The target was a DUF6934 family protein from Runella.

Target sequence: MDKPFYDFIILENAYRYEFTSSGEKEILKVIVYQQTDLPDFFSLTLADVLPDGSLDVFVESKNGDMEKILATVIQTILAFLSHNPEAKIAFSGSTAHRTRLYSIILTKEIEKVAHTLTVLGLSDKGLVPFERNEKYDGFVILKKK

Starting binder sequence: NPNLSLDEQTRAILFRFLMKFAKANAEDEYVKELLKKGNPTMKEMMEAFIKFVDKLLKKVYGQ

A model of the two together, with the target as the first chain:
């Protein structure tokens, strides 16, 4: 059975992850973890690497593989937190649509990660523990202590 | 905007997240204090956010 996520290479001391989305086109994707002004508080960004070498967070996948791409992001979160166990990661999709796709993927993956990760969701009711089949505007993920 | 650097794009996404956080948690003590200032900086929003998260983790998970 095919893996539910892409293989990726780990770069920049686990702050950068690269993989290729495959289908009708080969599309180079990057996932970057950036420290904020606060220690141990990171943001996560998924982007396409454009032909001129620049990064674009708004390009939609043309290969019909967005669920596989987002599952790959979840795998990089596990890897990143393994290297940075004190980190808290805040992220959302670049668009409302992409953010809703993350909710769907997290709903599918929650049982696999719940023993390892604490997942919070930002809803119109506030920042709360993630619950299956709820809609969120963003997420906070950290390693369970 | 795809013409922005990665840093600019990620800061815009994070800023949008923090604005939605503040609006959704406007009754929280740390967020109320933040909003009284009128023009909070991104760092001030992040500080209120982290205090809220630490409180939530303690309340819900015993951290």

All structures and binding outcomes described here were computed, and none was measured in an experiment.

## Candidate 1

The starting design, the first incumbent, received Asn3→Phe, Leu6→Phe and Thr10→Ser. Asn3, in the opening loop, had no steady contact. In helix 1, Leu6 lay against target Val32, Thr45 and Leu55, and Thr10 hydrogen-bonded to target Gln34.

The candidate ranked higher and became the incumbent, carrying all three substitutions forward. Phe6 reached additionally to target Gln34 and Val57, Ser10 kept the hydrogen bond and met target Thr45, and Phe3 found no steady partner. Fuller coverage of this largely nonpolar patch may have helped, but no single substitution could be credited.

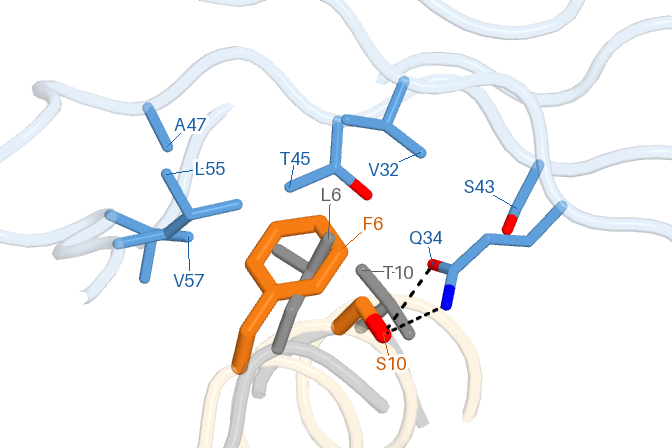
Leu6→Phe and Thr10→Ser near target Val32, Gln34, Thr45, Leu55 and Val57, with old side chains gray, new ones orange and target residues blue. These views use one predicted model apiece and draw its polar contacts as dashes; some don't hold up in repeat predictions, and the text doesn't count them.

## Candidate 2

Asp54→Leu replaced a helix 3 residue that formed a salt bridge with target Lys88.

The ranking was about level, so the incumbent stayed. Leu54 only grazed target Phe41 and Lys88, while binder Leu57 gained contact with that lysine. The salt bridge was apparently dispensable, as is common where water competes for the charges.

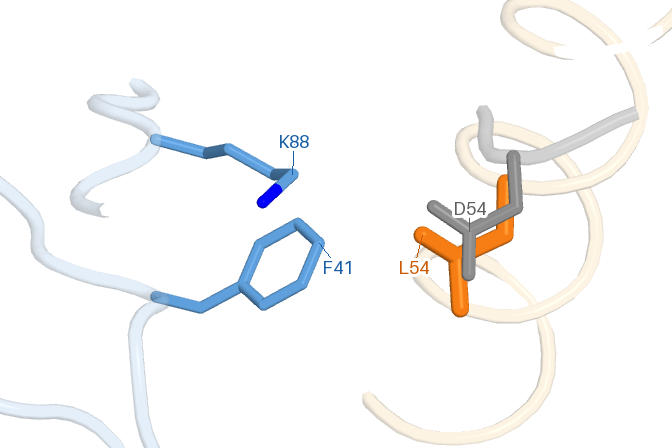
Asp54→Leu beside target Phe41 and Lys88.

## Candidate 3

Met46→Glu altered a helix 3 residue resting against target Thr36, Asp37, Leu38 and Phe41.

The predicted effect was positive, and this design became the incumbent. Glu46 kept most of the packing and hydrogen-bonded to the backbone of target Asp37, while binder Arg11 gained a salt bridge with that aspartate. Loops often expose backbone NH groups, and satisfying one plausibly outweighed bringing two negative charges close together.

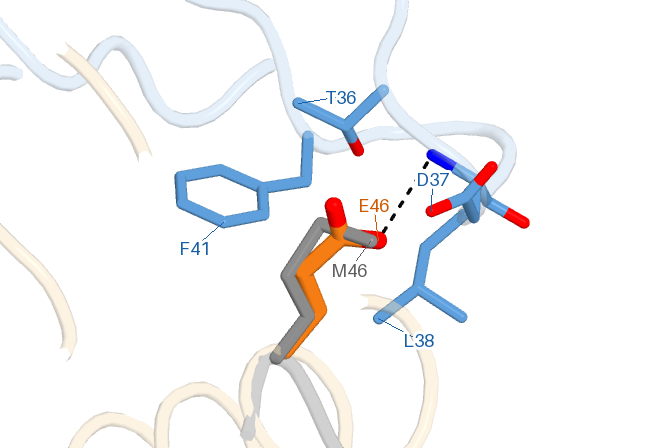
Met46→Glu among target Thr36, Asp37, Leu38 and Phe41.

## Candidate 4

This candidate combined Arg11→Gln, Ile50→Val and Asp54→Asn. Arg11 and Asp54 paired with target Asp37 and Lys88, respectively, and Ile50, in helix 3, touched target Leu38 and Phe41.

The calculation showed no clear preference, and the incumbent stood. Gln11 had no steady contact, Val50 kept both nonpolar partners, and Asn54 hydrogen-bonded to target Lys88. Neither charge pair seemed essential, although Gln9 of the binder regained backbone hydrogen bonds that might have compensated.

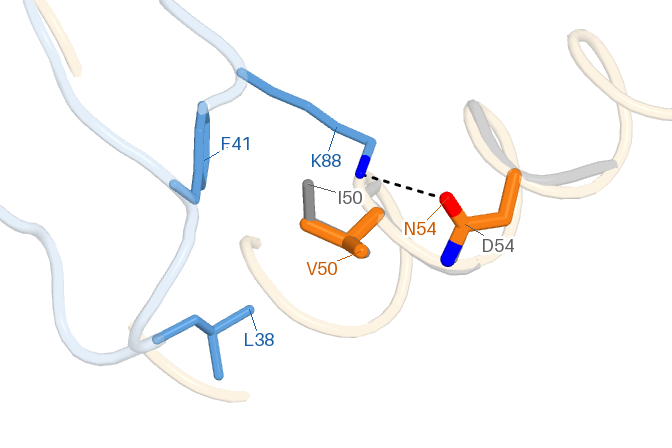
Ile50→Val and Asp54→Asn near target Leu38, Phe41 and Lys88.

## Candidate 5

Gln63→Met changed the binder's last residue, which leaned on target Lys145.

The predicted effect was negligible, and the substitution was dropped. Met63 merely brushed target Thr118, Leu142, Lys143 and Lys145. A chain end was probably too mobile to bury a nonpolar side chain usefully.

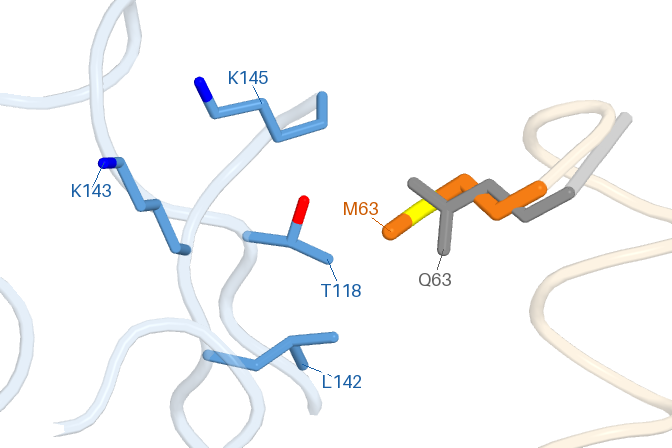
Gln63→Met near target Thr118, Leu142, Lys143 and Lys145.

## Candidate 6

Phe21→Ile exchanged a helix 1 ring, which lay on target Leu122 and Leu127, for a branched aliphatic side chain.

It ranked lower than the incumbent and was discarded. Ile21 touched only Leu122, and nearby binder residues Lys20 and Ala24 lost their packing against target Asp137 and Asp124. A broad ring may have been needed to seat this end of the helix.

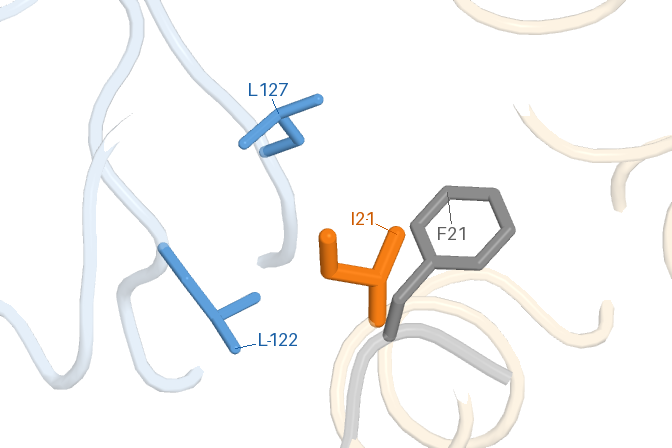
Phe21→Ile beside target Leu122 and Leu127.

## Candidate 7

Arg11→Met, Arg16→Gln and Asp54→Glu were introduced together. Arg11 and Asp54 held their salt bridges to target Asp37 and Lys88, whereas Arg16, in helix 1, only skimmed target Ser94 and Thr95.

The result was essentially a tie, leaving the incumbent in place. None of the new side chains made a steady target contact, which reinforced the inference that these charged positions contributed little to predicted binding.

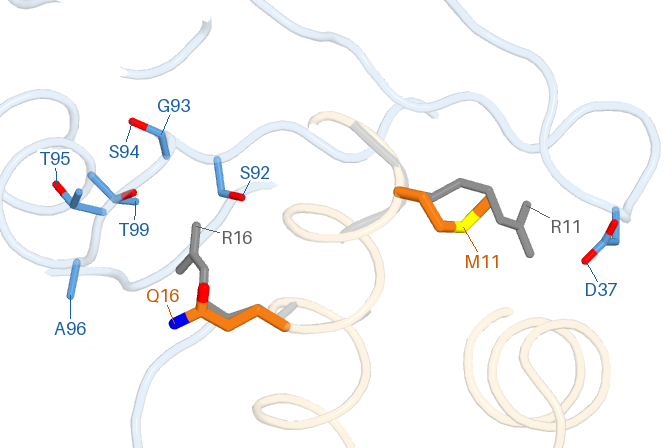
Arg16→Gln and Arg11→Met, with target Asp37, Ser94 and Thr95 among the residues drawn.

## Candidate 8

Helix 1 received Asp7→His, Leu14→Asn and Phe21→Leu. Asp7 hydrogen-bonded to target Gln34, Leu14 touched target Thr36, and Phe21 covered target Leu122 and Leu127.

The calculation strongly disfavored the combination, which was rejected. His7 preserved the hydrogen bond, Asn14 formed one with target Ser43, and Leu21 reached only Leu122. Losing the ring was a likely contributor, given candidate 6, but a polar residue at position 14 may have added to the cost.

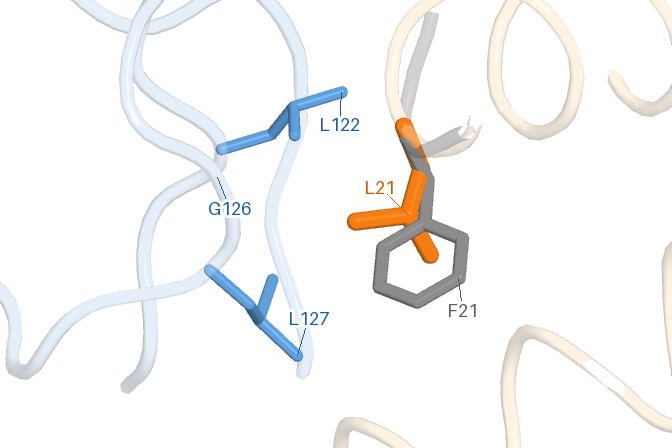
Phe21→Leu near target Leu122, Gly126 and Leu127.

## Candidate 9

Asn1→Met replaced the binder's first residue, which made only glancing contact with target Phe58.

The ranking hardly moved, and the incumbent was retained. Met1 had no steady partner, suggesting that this terminus lay outside the working interface.

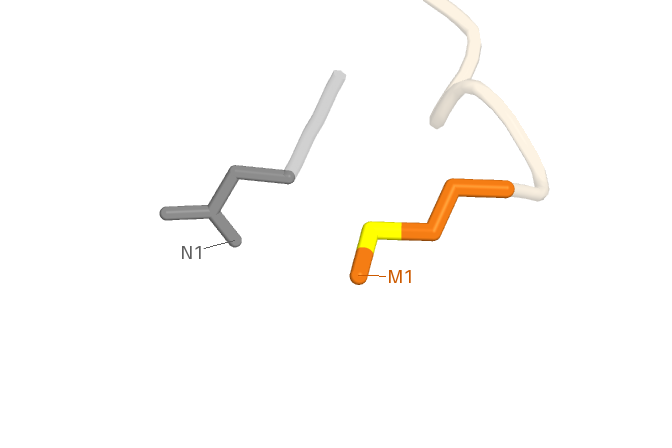
Asn1→Met, with the old binder laid onto the new pose and no target residue close enough to draw.

## Candidate 10

The substitutions were Ser10→Val, Leu14→Pro and Met42→Asp. Ser10 hydrogen-bonded to target Gln34 and touched Thr45, Leu14 met target Thr36, and Met42, in helix 3, scarcely reached target Asp37.

This design ranked far lower and was set aside. No reliable binding arrangement was predicted, so new contacts could not be assigned. Proline might have disrupted helix 1, valine lacked the hydroxyl for a hydrogen bond, and aspartate might have repelled target Asp37; these possibilities could not be separated.

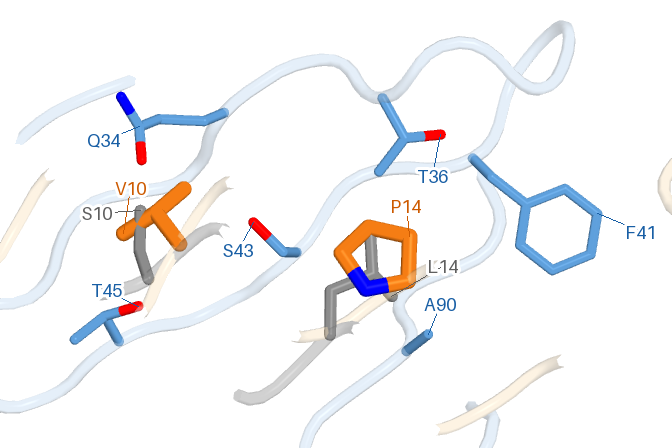
Ser10→Val and Leu14→Pro, with target Gln34, Thr36, Phe41, Ser43 and Thr45.

## Candidate 11

Ile13→Ser, Phe49→Trp and Ile50→Asp involved both contacting helices. Ile13 rested on target Val57 and Ser94, Phe49 on target Phe41, Leu127 and Val140, and Ile50 on target Leu38 and Phe41.

The predicted effect was strongly negative, and the incumbent remained. Ser13 made no steady contact, Asp50 lost target Phe41, and Trp49 kept the same partners as phenylalanine. Removing nonpolar packing and placing a charge beside a hydrophobic surface were plausible causes, though crowding by tryptophan could not be excluded.

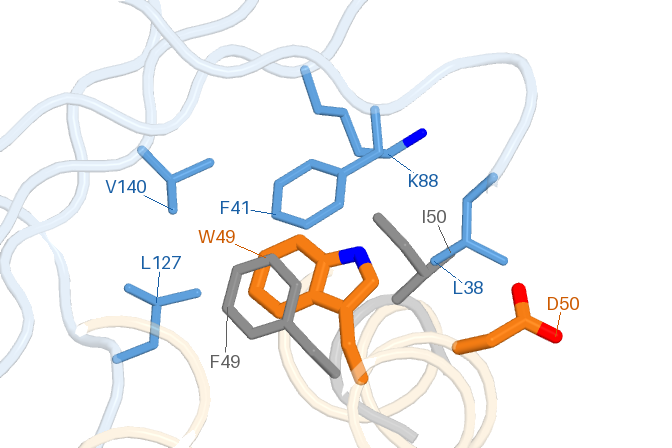
Phe49→Trp and Ile50→Asp near target Leu38, Phe41, Leu127 and Val140.

## Candidate 12

Leu14→Phe, Glu46→Gln and Val53→Leu were tested together. Leu14 touched target Thr36, Glu46 hydrogen-bonded to the backbone of target Asp37, and Val53, in helix 3, lay against target Lys88.

The candidate ranked about even with the incumbent and was not adopted. Phe14 extended to target Phe41 and Ser43, and Leu53 stayed on Lys88. Gln46 kept the backbone hydrogen bond and added one to the Asp37 side chain, suggesting that position 46 needed an acceptor more than a negative charge.

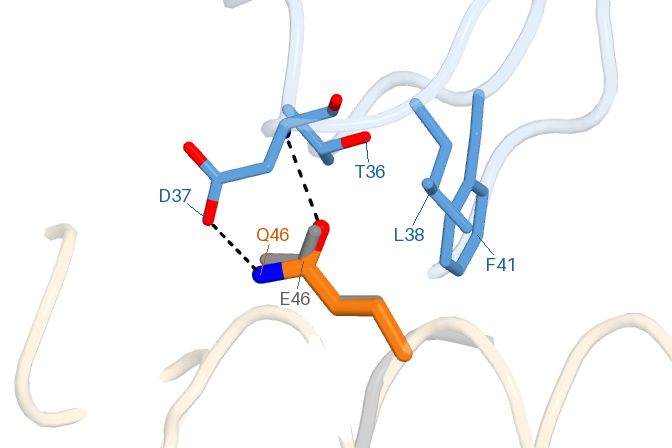
Glu46→Gln among target Thr36, Asp37, Leu38 and Phe41.

## Candidate 13

Phe6→Leu, Phe49→Leu and Tyr61→Phe each trimmed an aromatic residue. Phe6 covered the target patch around Val32 and Leu55, Phe49 touched target Phe41, Leu127 and Val140, and Tyr61, late in helix 3, met target Thr118.

The calculation barely distinguished the two designs, so the incumbent stayed. Leu6 gave up target Gln34 and Val57, Leu49 retained only Phe41, and Phe61 added target Pro129. Unless the changes offset one another, leucine sufficed at positions 6 and 49, a caution against attributing candidate 1's gain to Phe6 alone.

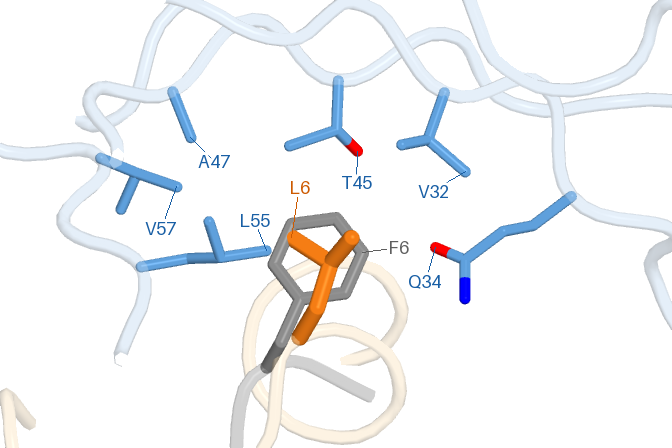
Phe6→Leu near target Val32, Gln34, Thr45, Leu55 and Val57.

## Candidate 14

Phe17→Trp enlarged a helix 1 residue seated against target Ala90, Leu122, Gly138 and Val140.

The substitution was disfavored and went no further. Trp17 kept all these partners except Ala90, while binder Lys20 and Phe49 lost packing with target Asp137 and Leu127, respectively. The larger ring probably fitted this site poorly and displaced its neighbors.

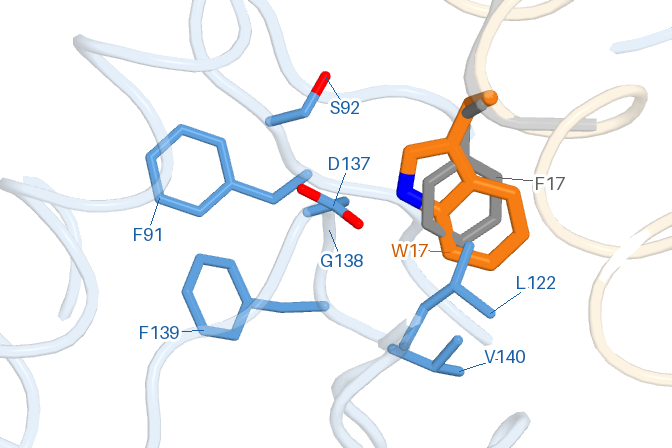
Phe17→Trp near target Leu122, Asp137, Gly138 and Val140.

## Candidate 15

Helix 3 received Phe49→Trp, Phe52→His and Tyr61→Arg. Phe49 contacted target Phe41, Leu127 and Val140, Phe52 also lay on Leu127, and Tyr61 touched target Thr118.

It fell far below the incumbent and was rejected. The prediction gave no dependable placement of the binder, leaving contacts unable to explain the result. Histidine and arginine may have weakened the nonpolar face of the helix. Trp49 had now appeared in two much lower-ranked designs, but never alone.

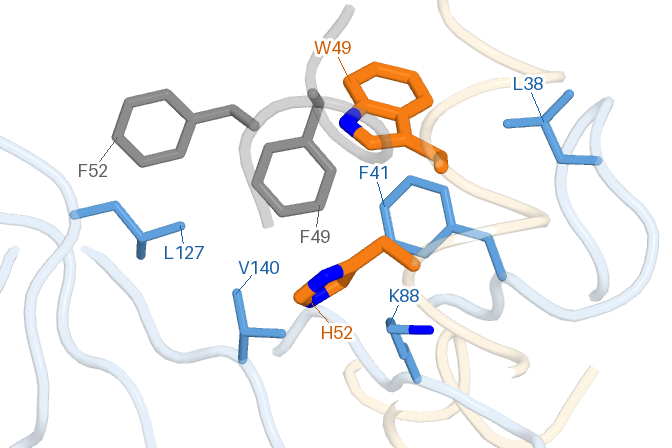
Phe49→Trp and Phe52→His, with the variant laid onto the earlier design's pose near target Phe41, Leu127 and Val140.

## Candidate 16

Phe21→Trp put a larger ring in place of the one covering target Leu122 and Leu127.

The predicted effect was neutral, and the incumbent was kept. Trp21 touched only Leu122, just as isoleucine and leucine had, so losing Leu127 could not by itself explain their lower rankings. Aromatic shape or bulk seemed the more likely requirement.

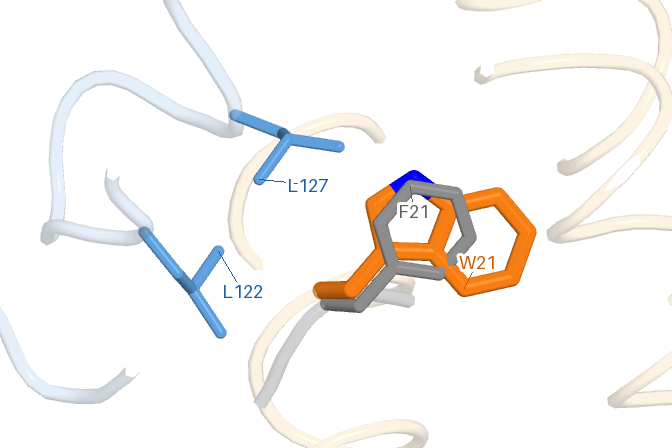
Phe21→Trp beside target Leu122 and Leu127.

## Candidate 17

Val53→Pro changed a residue within helix 3 that packed against target Lys88.

The design ranked lower and was not retained. Pro53 touched target Lys88 and Leu127, but binder Asn25 lost its contact with target Gly126 and its hydrogen bond to the Leu127 backbone. Proline cannot donate a helical backbone hydrogen bond, so distortion of the helix was a reasonable explanation, particularly as leucine had been tolerated here in candidate 12.

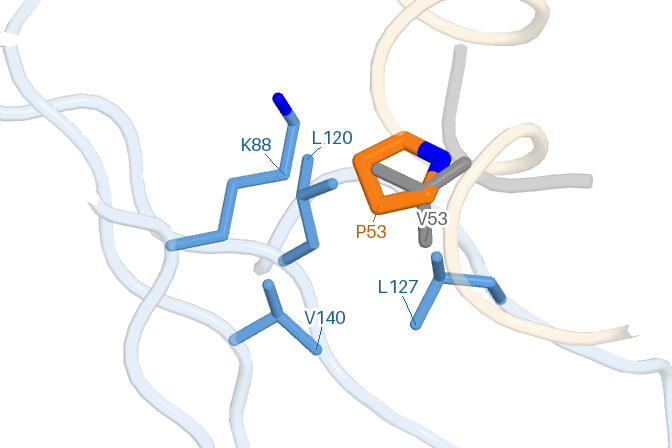
Val53→Pro near target Lys88, Leu120, Leu127 and Val140.

## Candidate 18

Ala24→Arg lengthened a small helix 1 residue that touched target Asp124.

The ranking was little changed, and the incumbent stood. Arg24 formed salt bridges with target Asp124 and Asp137, hydrogen-bonded to the Ser123 backbone and packed against Leu122. The cost of desolvating and immobilizing a flexible side chain may have cancelled these gains.

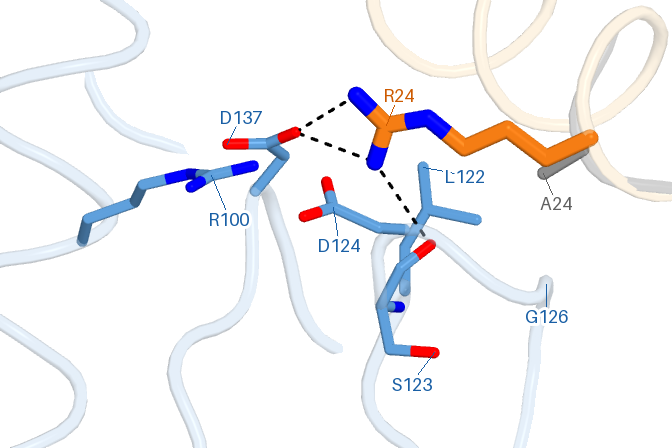
Ala24→Arg near target Leu122, Ser123, Asp124 and Asp137.

## Candidate 19

Glu46→Arg reversed the charge of the binder residue that hydrogen-bonded to the backbone of target Asp37 and lay against Leu38 and Phe41.

The calculation disfavored it, and Glu46 was kept. Arg46 formed a salt bridge with target Asp37 but lacked the backbone hydrogen bond, and binder Arg11 lost its own pairing with that aspartate. Considering methionine, glutamate, glutamine and arginine together, accepting a hydrogen bond from the loop appeared to matter more than complementing its charge.

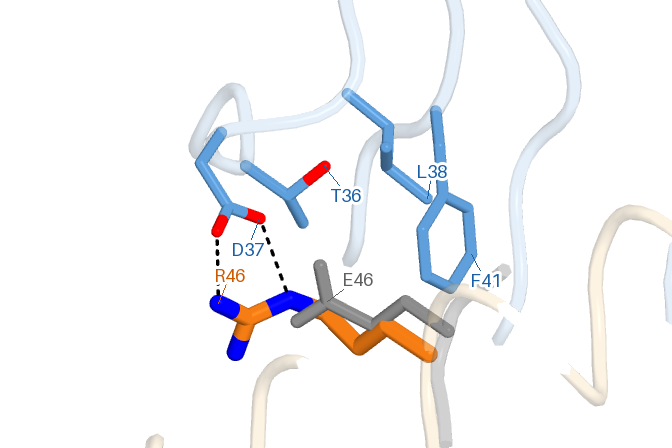
Glu46→Arg among target Thr36, Asp37, Leu38 and Phe41.

## The final design

The best design overall was candidate 3, carrying Asn3→Phe, Leu6→Phe, Thr10→Ser and Met46→Glu. It ranked far higher than the starting design, and its interface was predicted with confidence.

Final binder sequence: NPFLSFDEQSRAILFRFLMKFAKANAEDEYVKELLKKGNPTMKEMEEAFIKFVDKLLKKVYGQ

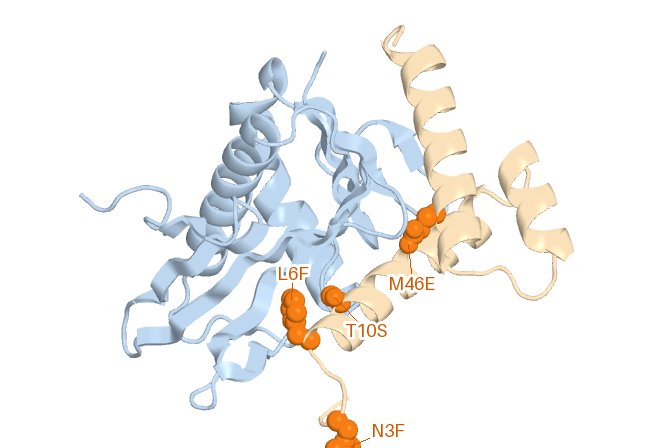
The whole final complex, with the target pale blue, the binder pale orange and the side chains that differ from the start as orange spheres.

The predictions favored a binder presenting nonpolar faces from helices 1 and 3. Single substitutions gave the clearest guidance: phenylalanine over tryptophan at binder position 17, against target Leu122 and Val140; an aromatic ring at 21, beside target Leu122; and a hydrogen-bond acceptor at 46, facing the backbone of target Asp37. Glutamate served there, and apparently glutamine did too.

Combined substitutions suggested, less firmly, phenylalanine or leucine at binder positions 6 and 49, a small hydroxyl-bearing residue at 10 for target Gln34, and nonpolar side chains at 13, 14, 50 and 52. The calculation disfavored proline within the contacting helices, aliphatic residues at 21, arginine at 46, and combinations that made the nonpolar faces polar or included tryptophan at 49. It was largely indifferent to the terminal residues and to salt bridges from positions 11, 24 and 54.